Q: The target is a DNA-binding HxlR family transcriptional regulator from Actinomycetes, with this sequence: MTSRSYDESCALAHGLDVVGDRWALLVIRELMFGPRRFTDIQARLSGASSSVLTDRLQQLVAAGVADRRRLPAPAASWVYDLTEWGRELRPAMLALAAWGRRSPGRNGSLTTTPAAIAMAILLHFDPARADGLDAEVDLDLDGDRFRASVHDRALEITGPRDSAAAATVRADASSMKALIGPRRPGSARGWAAVGVELEGDRALAVRLLGTLTA

The starting design is a 92-residue minibinder: SEKAVKDQAMEIRHDANFKLGFALKAMQSSPEEYEKLISEAIDLAKALEKIKGQEKSGKKAKKQIKKIKKKGKYKNKDDLKKEIDKVKEFLK

Folding the sequences together gives this model.
Amino acid sequence: MTSRSYDESCALAHGLDVVGDRWALLVIRELMFGPRRFTDIQARLSGASSSVLTDRLQQLVAAGVADRRRLPAPAASWVYDLTEWGRELRPAMLALAAWGRRSPGRNGSLTTTPAAIAMAILLHFDPARADGLDAEVDLDLDGDRFRASVHDRALEITGPRDSAAAATVRADASSMKALIGPRRPGSARGWAAVGVELEGDRALAVRLLGTLTA
Amino acid sequence: SEKAVKDQAMEIRHDANFKLGFALKAMQSSPEEYEKLISEAIDLAKALEKIKGQEKSGKKAKKQIKKIKKKGKYKNKDDLKKEIDKVKEFLK
Repeated sequence: MTSRSYDESCALAHGLDVVGDRWALLVIRELMFGPRRFTDIQARLSGASSSVLTDRLQQLVAAGVADRRRLPAPAASWVYDLTEWGRELRPAMLALAAWGRRSPGRNGSLTTTPAAIAMAILLHFDPARADGLDAEVDLDLDGDRFRASVHDRALEITGPRDSAAAATVRADASSMKALIGPRRPGSARGWAAVGVELEGDRALAVRLLGTLTA
Repeated sequence: SEKAVKDQAMEIRHDANFKLGFALKAMQSSPEEYEKLISEAIDLAKALEKIKGQEKSGKKAKKQIKKIKKKGKYKNKDDLKKEIDKVKEFLK
């Protein structure tokens, strides 16, 4: 627990007391789609020291935004996951990201993470383009796995699910930005040309990617 | 593998620091939890000492955490935090 607070009754000021320290919201972003080990979080947030990330995780656990649990054998590792209250931050974080995207100082060429791309897919999703679409599609982004589910013109992104997906969208660190980029190919071959590999029901995957605005 | 050994060491370093951070929080409110967390941090430092390339860091961290345990009770959180920060430096 840090000793710092804005010492205000204002709910925004209290929200900042909880998640306003550097890296705190980016740690939450990395946990938004499922549990992660510390080393997984560190690998994605390589600009932060391990001591800073440890402090942030302590703060988030102490505040009830995240919790820590041990996975059962054989994995037996400690993972961090958002609590129900922590997951309620997603709409606020999407709103902040939408605002930040309009900043004239933003450098879109800088590095990103798979969780950041998953969040951007939520931001770029256009329900008007998803009419009649029912899809369960796996995303494999630089080795991090997600499930995108579109039903009733709504997109949900979670971590991996046990149920079979109809398709897989695969991209590595050098190509995953293309998923939300200006080029919107209408075919699996077109997507492959920008480094995005489609597997399974590739037409369905193309249709799902077509719901995203540039 | 070399990556797996690195990840193991990083997880142990993190876990020790995490437990010491919560020991600081428990110091005044829960003596049993405080003692448990300090003992667990010692065990993690011992485990770190056994990893190739981590022997010195693990040994230094272990000695410092044992010093914290031997003192027992601290008068205030700032004094304990100073001693915990020394462990954090060894585990950088």

Where do they meet?

A: Mostly along binder helix 1. Its D7, M10 and E11 lie by target R37, F38, T39 and Q42, and its H14 hydrogen-bonds to target T54 and Y80. Binder D15 and K19 face target R68, while binder F18, F22 and K25 cover the surface around target Q58, V61 and A62. All structures and binding effects here are computed predictions, not measurements.

Q: The first step edits the binder's helix 1 with E11W, D15K and F18N. What happens?

A: Computed binding goes down sharply, and no reliable pose emerges. In the starting design, E11 hydrogen-bonds to target T39 and the backbone of F38 and T39, D15 forms a salt bridge with target R68, and F18 rests against target Q58, V61, R68 and Y80. The edits remove both acids and the ring together, so the blame cannot be divided.

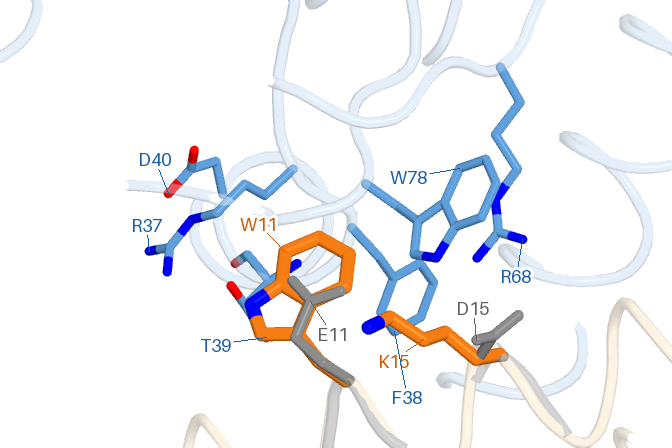
E11W and D15K laid onto the earlier pose near target R37, F38, T39 and R68, with old side chains gray, new ones orange and target residues blue. Throughout, dashed lines are the polar contacts of just the one model drawn; some don't hold up in repeat predictions, and the text doesn't count them.

Q: What about E11W with N17S and F18V?

A: This is computed to be strongly unfavorable, again without a dependable pose. Binder N17 had a hydrogen bond involving backbone with target Q58. Sparing D15 is not enough, which points toward positions 11 and 18.

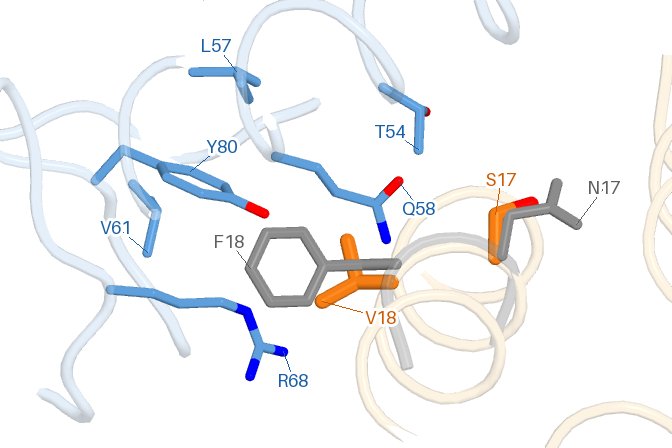
F18V and N17S near target T54, Q58, V61 and Y80.

Q: And E11R with F18L?

A: Computed binding falls a long way. R11 only grazes target T39, losing glutamate's hydrogen bonds, as might be expected when an acceptor becomes a donor. L18 touches target T54, Q58 and R68 but misses V61 and Y80.

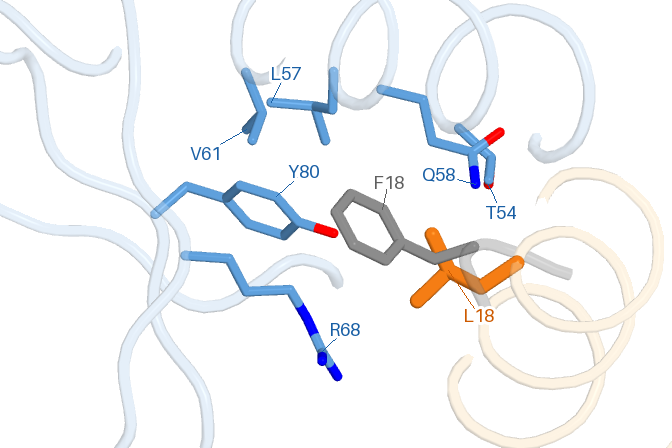
F18L among target T54, Q58, V61, R68 and Y80.

Q: How do F18T and F22Y fare?

A: The pair is computed to be unfavorable. Both phenylalanines lay against the target, whereas T18 merely brushes its neighbors and Y22 hardly reaches target V61. Threonine is probably too small to replace the ring. The starting design remains the running best.

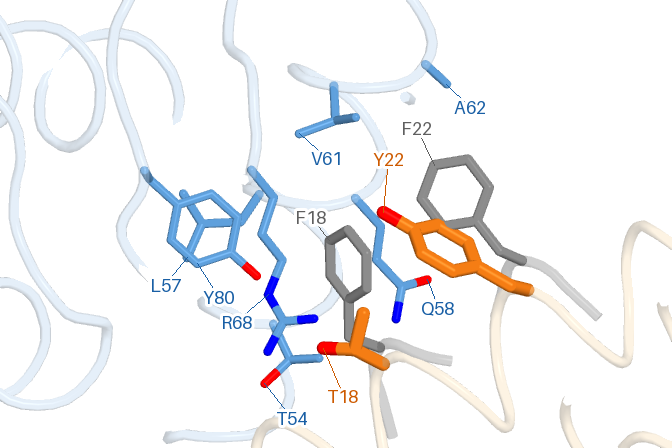
F18T and F22Y near target Q58, V61, A62 and Y80.

Q: What do K19S and K25R do?

A: Computed binding goes up, making this the running best. Binder K19 held a positive charge near target R68, and serine likely relieves that repulsion. R25 rests on target A62, as the lysine did. Binder F18 also reaches target L57, while E11 trades its hydrogen bonds for a salt bridge with target R37.

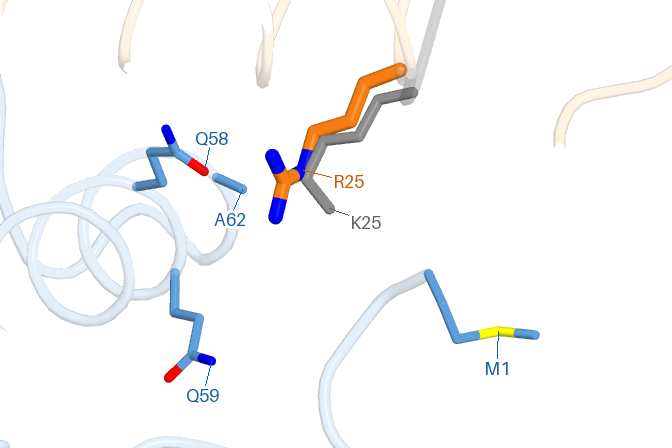
K25R near target Q58, Q59 and A62.

Q: With those carried forward, what about E11Q and F22Y?

A: Together they are computed to be unfavorable. Neutral Q11 hydrogen-bonds to the backbone of target T39 but gives up the salt bridge with R37. Y22 keeps target V61 and A62 but loses Q58. Either loss could matter.

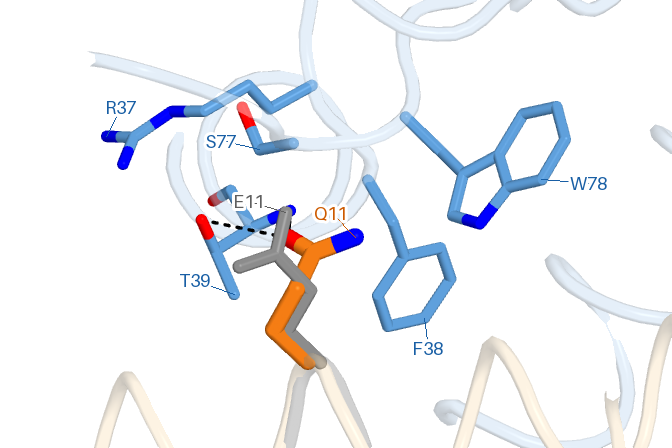
E11Q beside target R37, F38 and T39.

Q: Next come E11D, F18H, F22I and R25F. What is the result?

A: Computed binding goes down, and the pose shifts. D11 keeps the salt bridge with target R37 and hydrogen-bonds to T39. H18 hydrogen-bonds to target Y80 but loses L57, while I22 and F25 leave the patch around target A62. The new polar bonds apparently do not repay the lost packing.

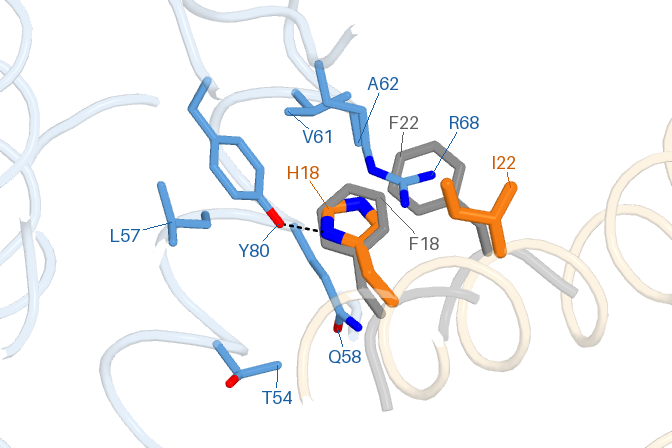
F18H and F22I near target L57, V61, A62 and Y80.

Q: How about Q8E, D15S and F22M, plus E35K in helix 2?

A: The set is computed to be favorable and becomes the running best. S15 replaces the salt bridge to target R68 with a hydrogen bond, and flexible M22 lies against target Q58, without the ring's V61 and A62 contacts. Positions 8 and 35 make no lasting target contact. Binder E11 regains its hydrogen bonds to the backbone of target F38 and T39, which may help, but no single edit can be credited.

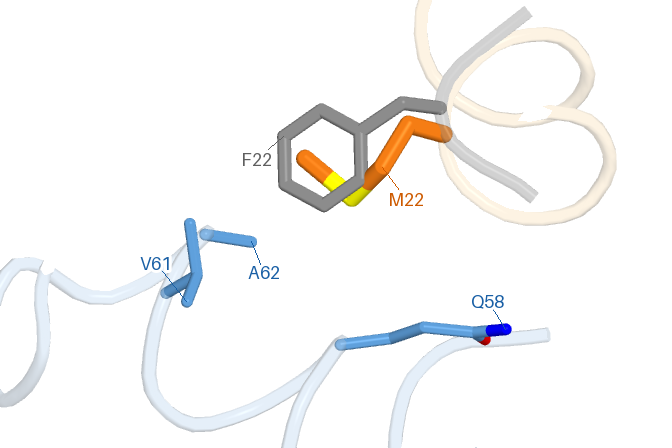
F22M beside target Q58, V61 and A62.

Q: What follows from L24Y, with K81S in helix 4?

A: Computed binding is essentially unchanged, so neither is kept. Y24 reaches target M1 and T2, where leucine had no steady partner, and position 81 skims M1 before and after. Chain ends are often mobile, so contact there may be worth little.

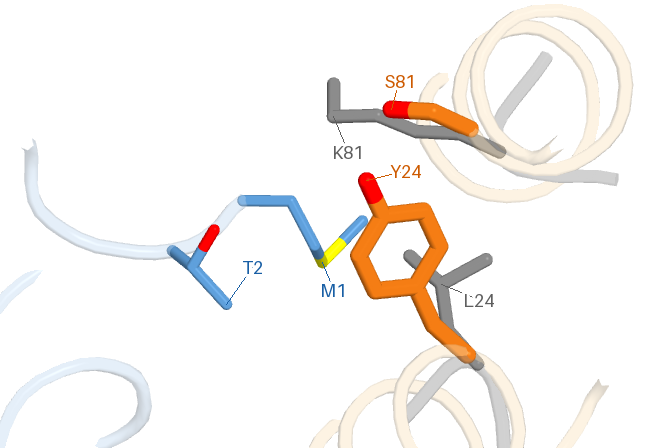
L24Y and K81S near target M1 and T2.

Q: And V5I with Q28E?

A: They are computed to be about neutral, and the running best stands. Both sit in helix 1, but neither position holds a target contact before or after.

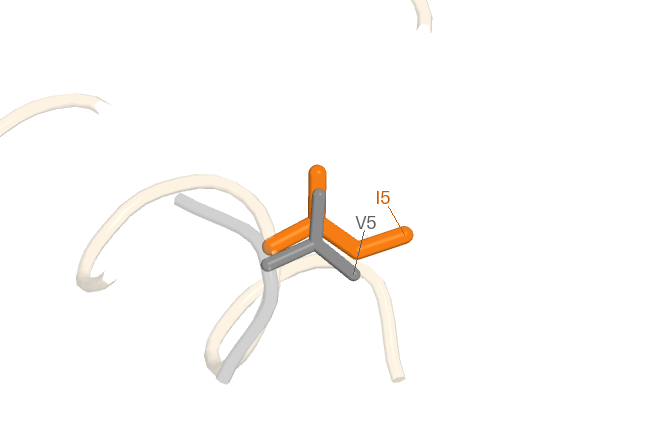
V5I, with no target residue close enough to be drawn.

Q: What about E40I and L44D in helix 2, with K75D in a loop?

A: Computed binding goes up, and all three join the running best. Binder E40 had no steady partner, but I40 packs against target W78, a natural match of nonpolar side chain and aromatic ring. That is a plausible cause, though it is not isolated. Positions 44 and 75 stay clear of the target. Elsewhere, binder M22 gains target V61, and binder K88 loses a salt bridge with target D55.

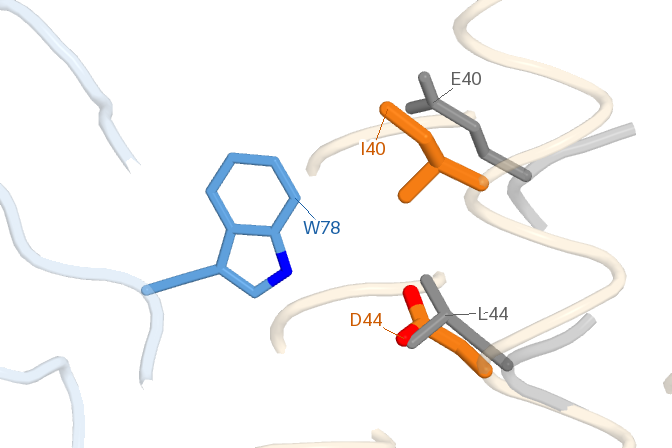
E40I and L44D, with target W78.

Q: How does M10F do with K77Y, in helix 4?

A: It is computed to be an unfavorable combination. F10 keeps methionine's contacts with target F38, T39 and Q42 and adds S50, while Y77 newly touches target M1. The contacts don't explain the drop.

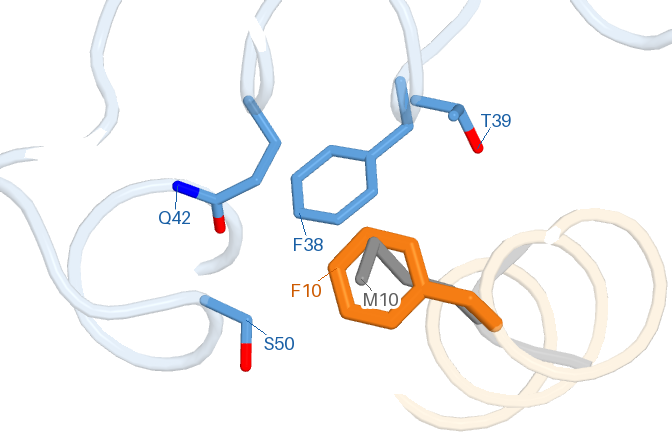
M10F among target F38, T39, Q42 and S50.

Q: What happens with E11D, F18L and K81Q?

A: Computed binding goes down. D11 preserves the hydrogen bonds to target F38 and T39 and adds a salt bridge with R37. However, L18 loses target V61, binder M10 loses target Q42, and Q81 leaves target M1. Leucine may be too small to span the ring's whole patch.

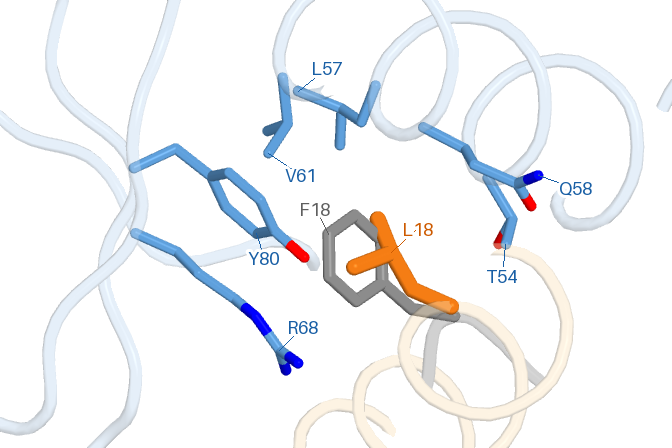
F18L near target L57, Q58, V61 and Y80.

Q: And F18L with D7M and E11T?

A: Here computed binding goes down steeply. M7 rests on target T39 as aspartate did, but T11 scarcely touches it and makes none of glutamate's hydrogen bonds. L18 again misses target V61, and binder M22 loses target Q58 and A62. The larger drop than in the previous step suggests that an acid at 11 matters, although other edits differ too.

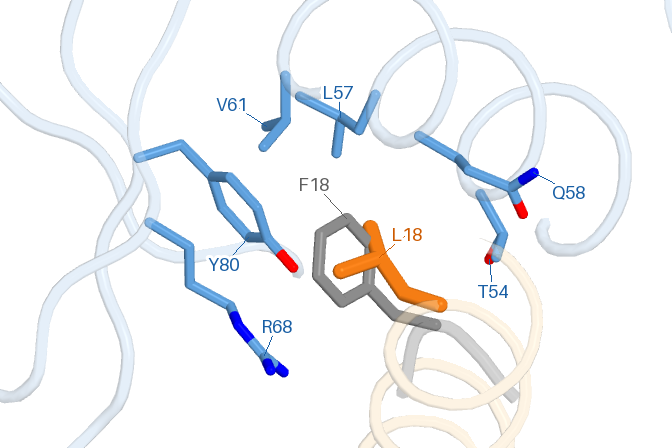
F18L with target L57, V61, R68 and Y80.

Q: What about E11K, F18R and K81Q?

A: They are computed to be highly unfavorable, leaving no trustworthy pose. Lysine cannot accept the hydrogen bonds E11 made, and the new positive charges would sit near target R37 and R68, so repulsion is a reasonable guess.

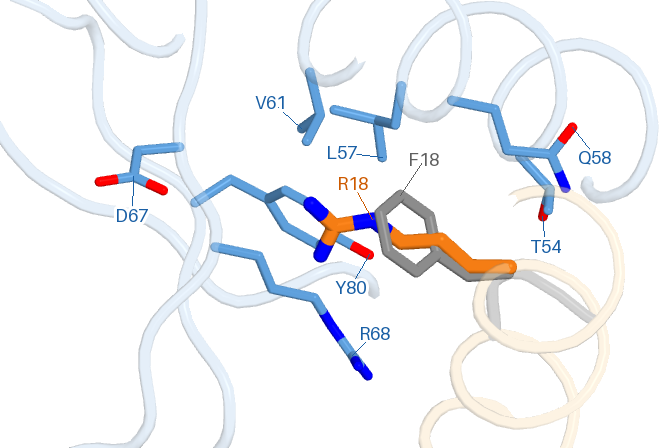
F18R laid onto the earlier pose near target V61, R68 and Y80.

Q: How do S19K, M22F and R25K fare, with I65L in helix 3?

A: Computed binding goes down by a wide margin. The helix 1 edits restore starting residues. K19 again sits near the like charge of target R68, K25 only grazes target A62, and F22 touches the same residues as methionine. Position 65 makes no target contact. Binder F18 loses target L57, and binder I40 loses target W78. This fits the idea that lysine at 19 is costly, without isolating it.

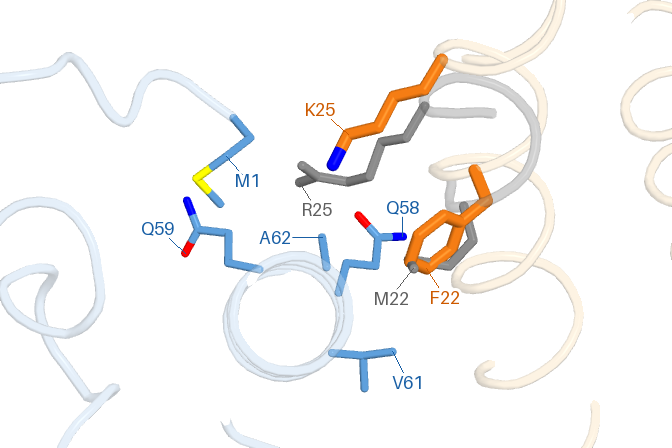
M22F and R25K near target Q58, V61 and A62.

Q: And E11F, F18Y, M22L and K77R?

A: The combination is computed to be very unfavorable, with no credible pose. Phenylalanine cannot reproduce E11's hydrogen bonds to target F38 and T39, and tyrosine would add a hydroxyl to a largely nonpolar contact. Without a pose, the individual effects remain unclear.

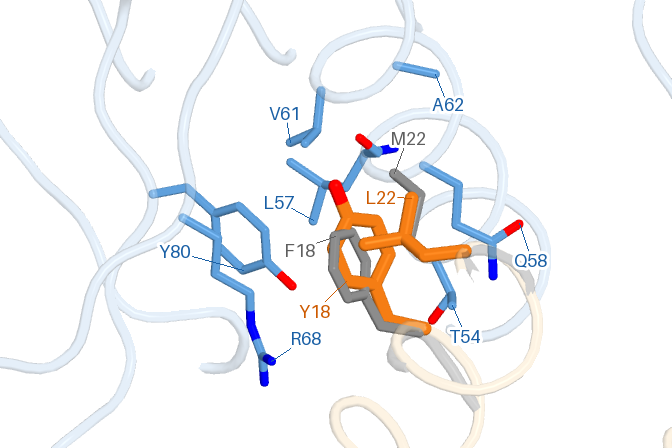
F18Y and M22L laid onto the earlier pose near target Q58, V61, A62 and Y80.

Q: Which design is best overall?

A: The one from the E40I step, carrying Q8E, D15S, K19S, F22M, K25R, E35K, E40I, L44D and K75D. Its computed binding is far above the start's, and its interface is predicted with confidence: SEKAVKDEAMEIRHSANFSLGMALRAMQSSPEEYKKLISIAIDDAKALEKIKGQEKSGKKAKKQIKKIKKKGKYDNKDDLKKEIDKVKEFLK

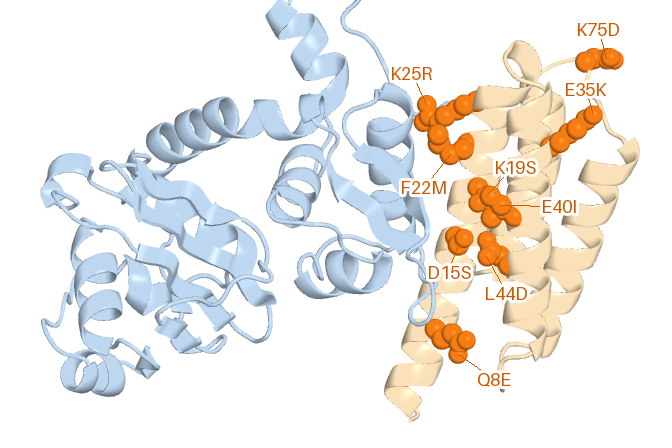
The whole final complex, with the target pale blue, the binder pale orange and side chains that differ from the start as orange spheres.

Q: What does this target want from a binder?

A: The predictions favor a helix with glutamate at 11, hydrogen-bonding to target T39 and the nearby backbone, and phenylalanine at 18, spanning target L57, Q58, V61, R68 and Y80. Computed binding drops in every step that replaces either, though neither is ever changed alone. Between them, binder H14, never edited, hydrogen-bonds to target T54 and Y80.

Around that core, the favored design has methionine at 10 against target F38, T39 and Q42, and small, uncharged serines at 15 and 19 near target R68. Methionine at 22 and arginine at 25 cover the area around target A62, and a nonpolar isoleucine at 40 meets target W78.

The predictions argue against positive charge near target R37 or R68, bulky rings at 11, and smaller or more polar side chains at 18. Extra contact with the target's N-terminus brings no computed gain in these steps.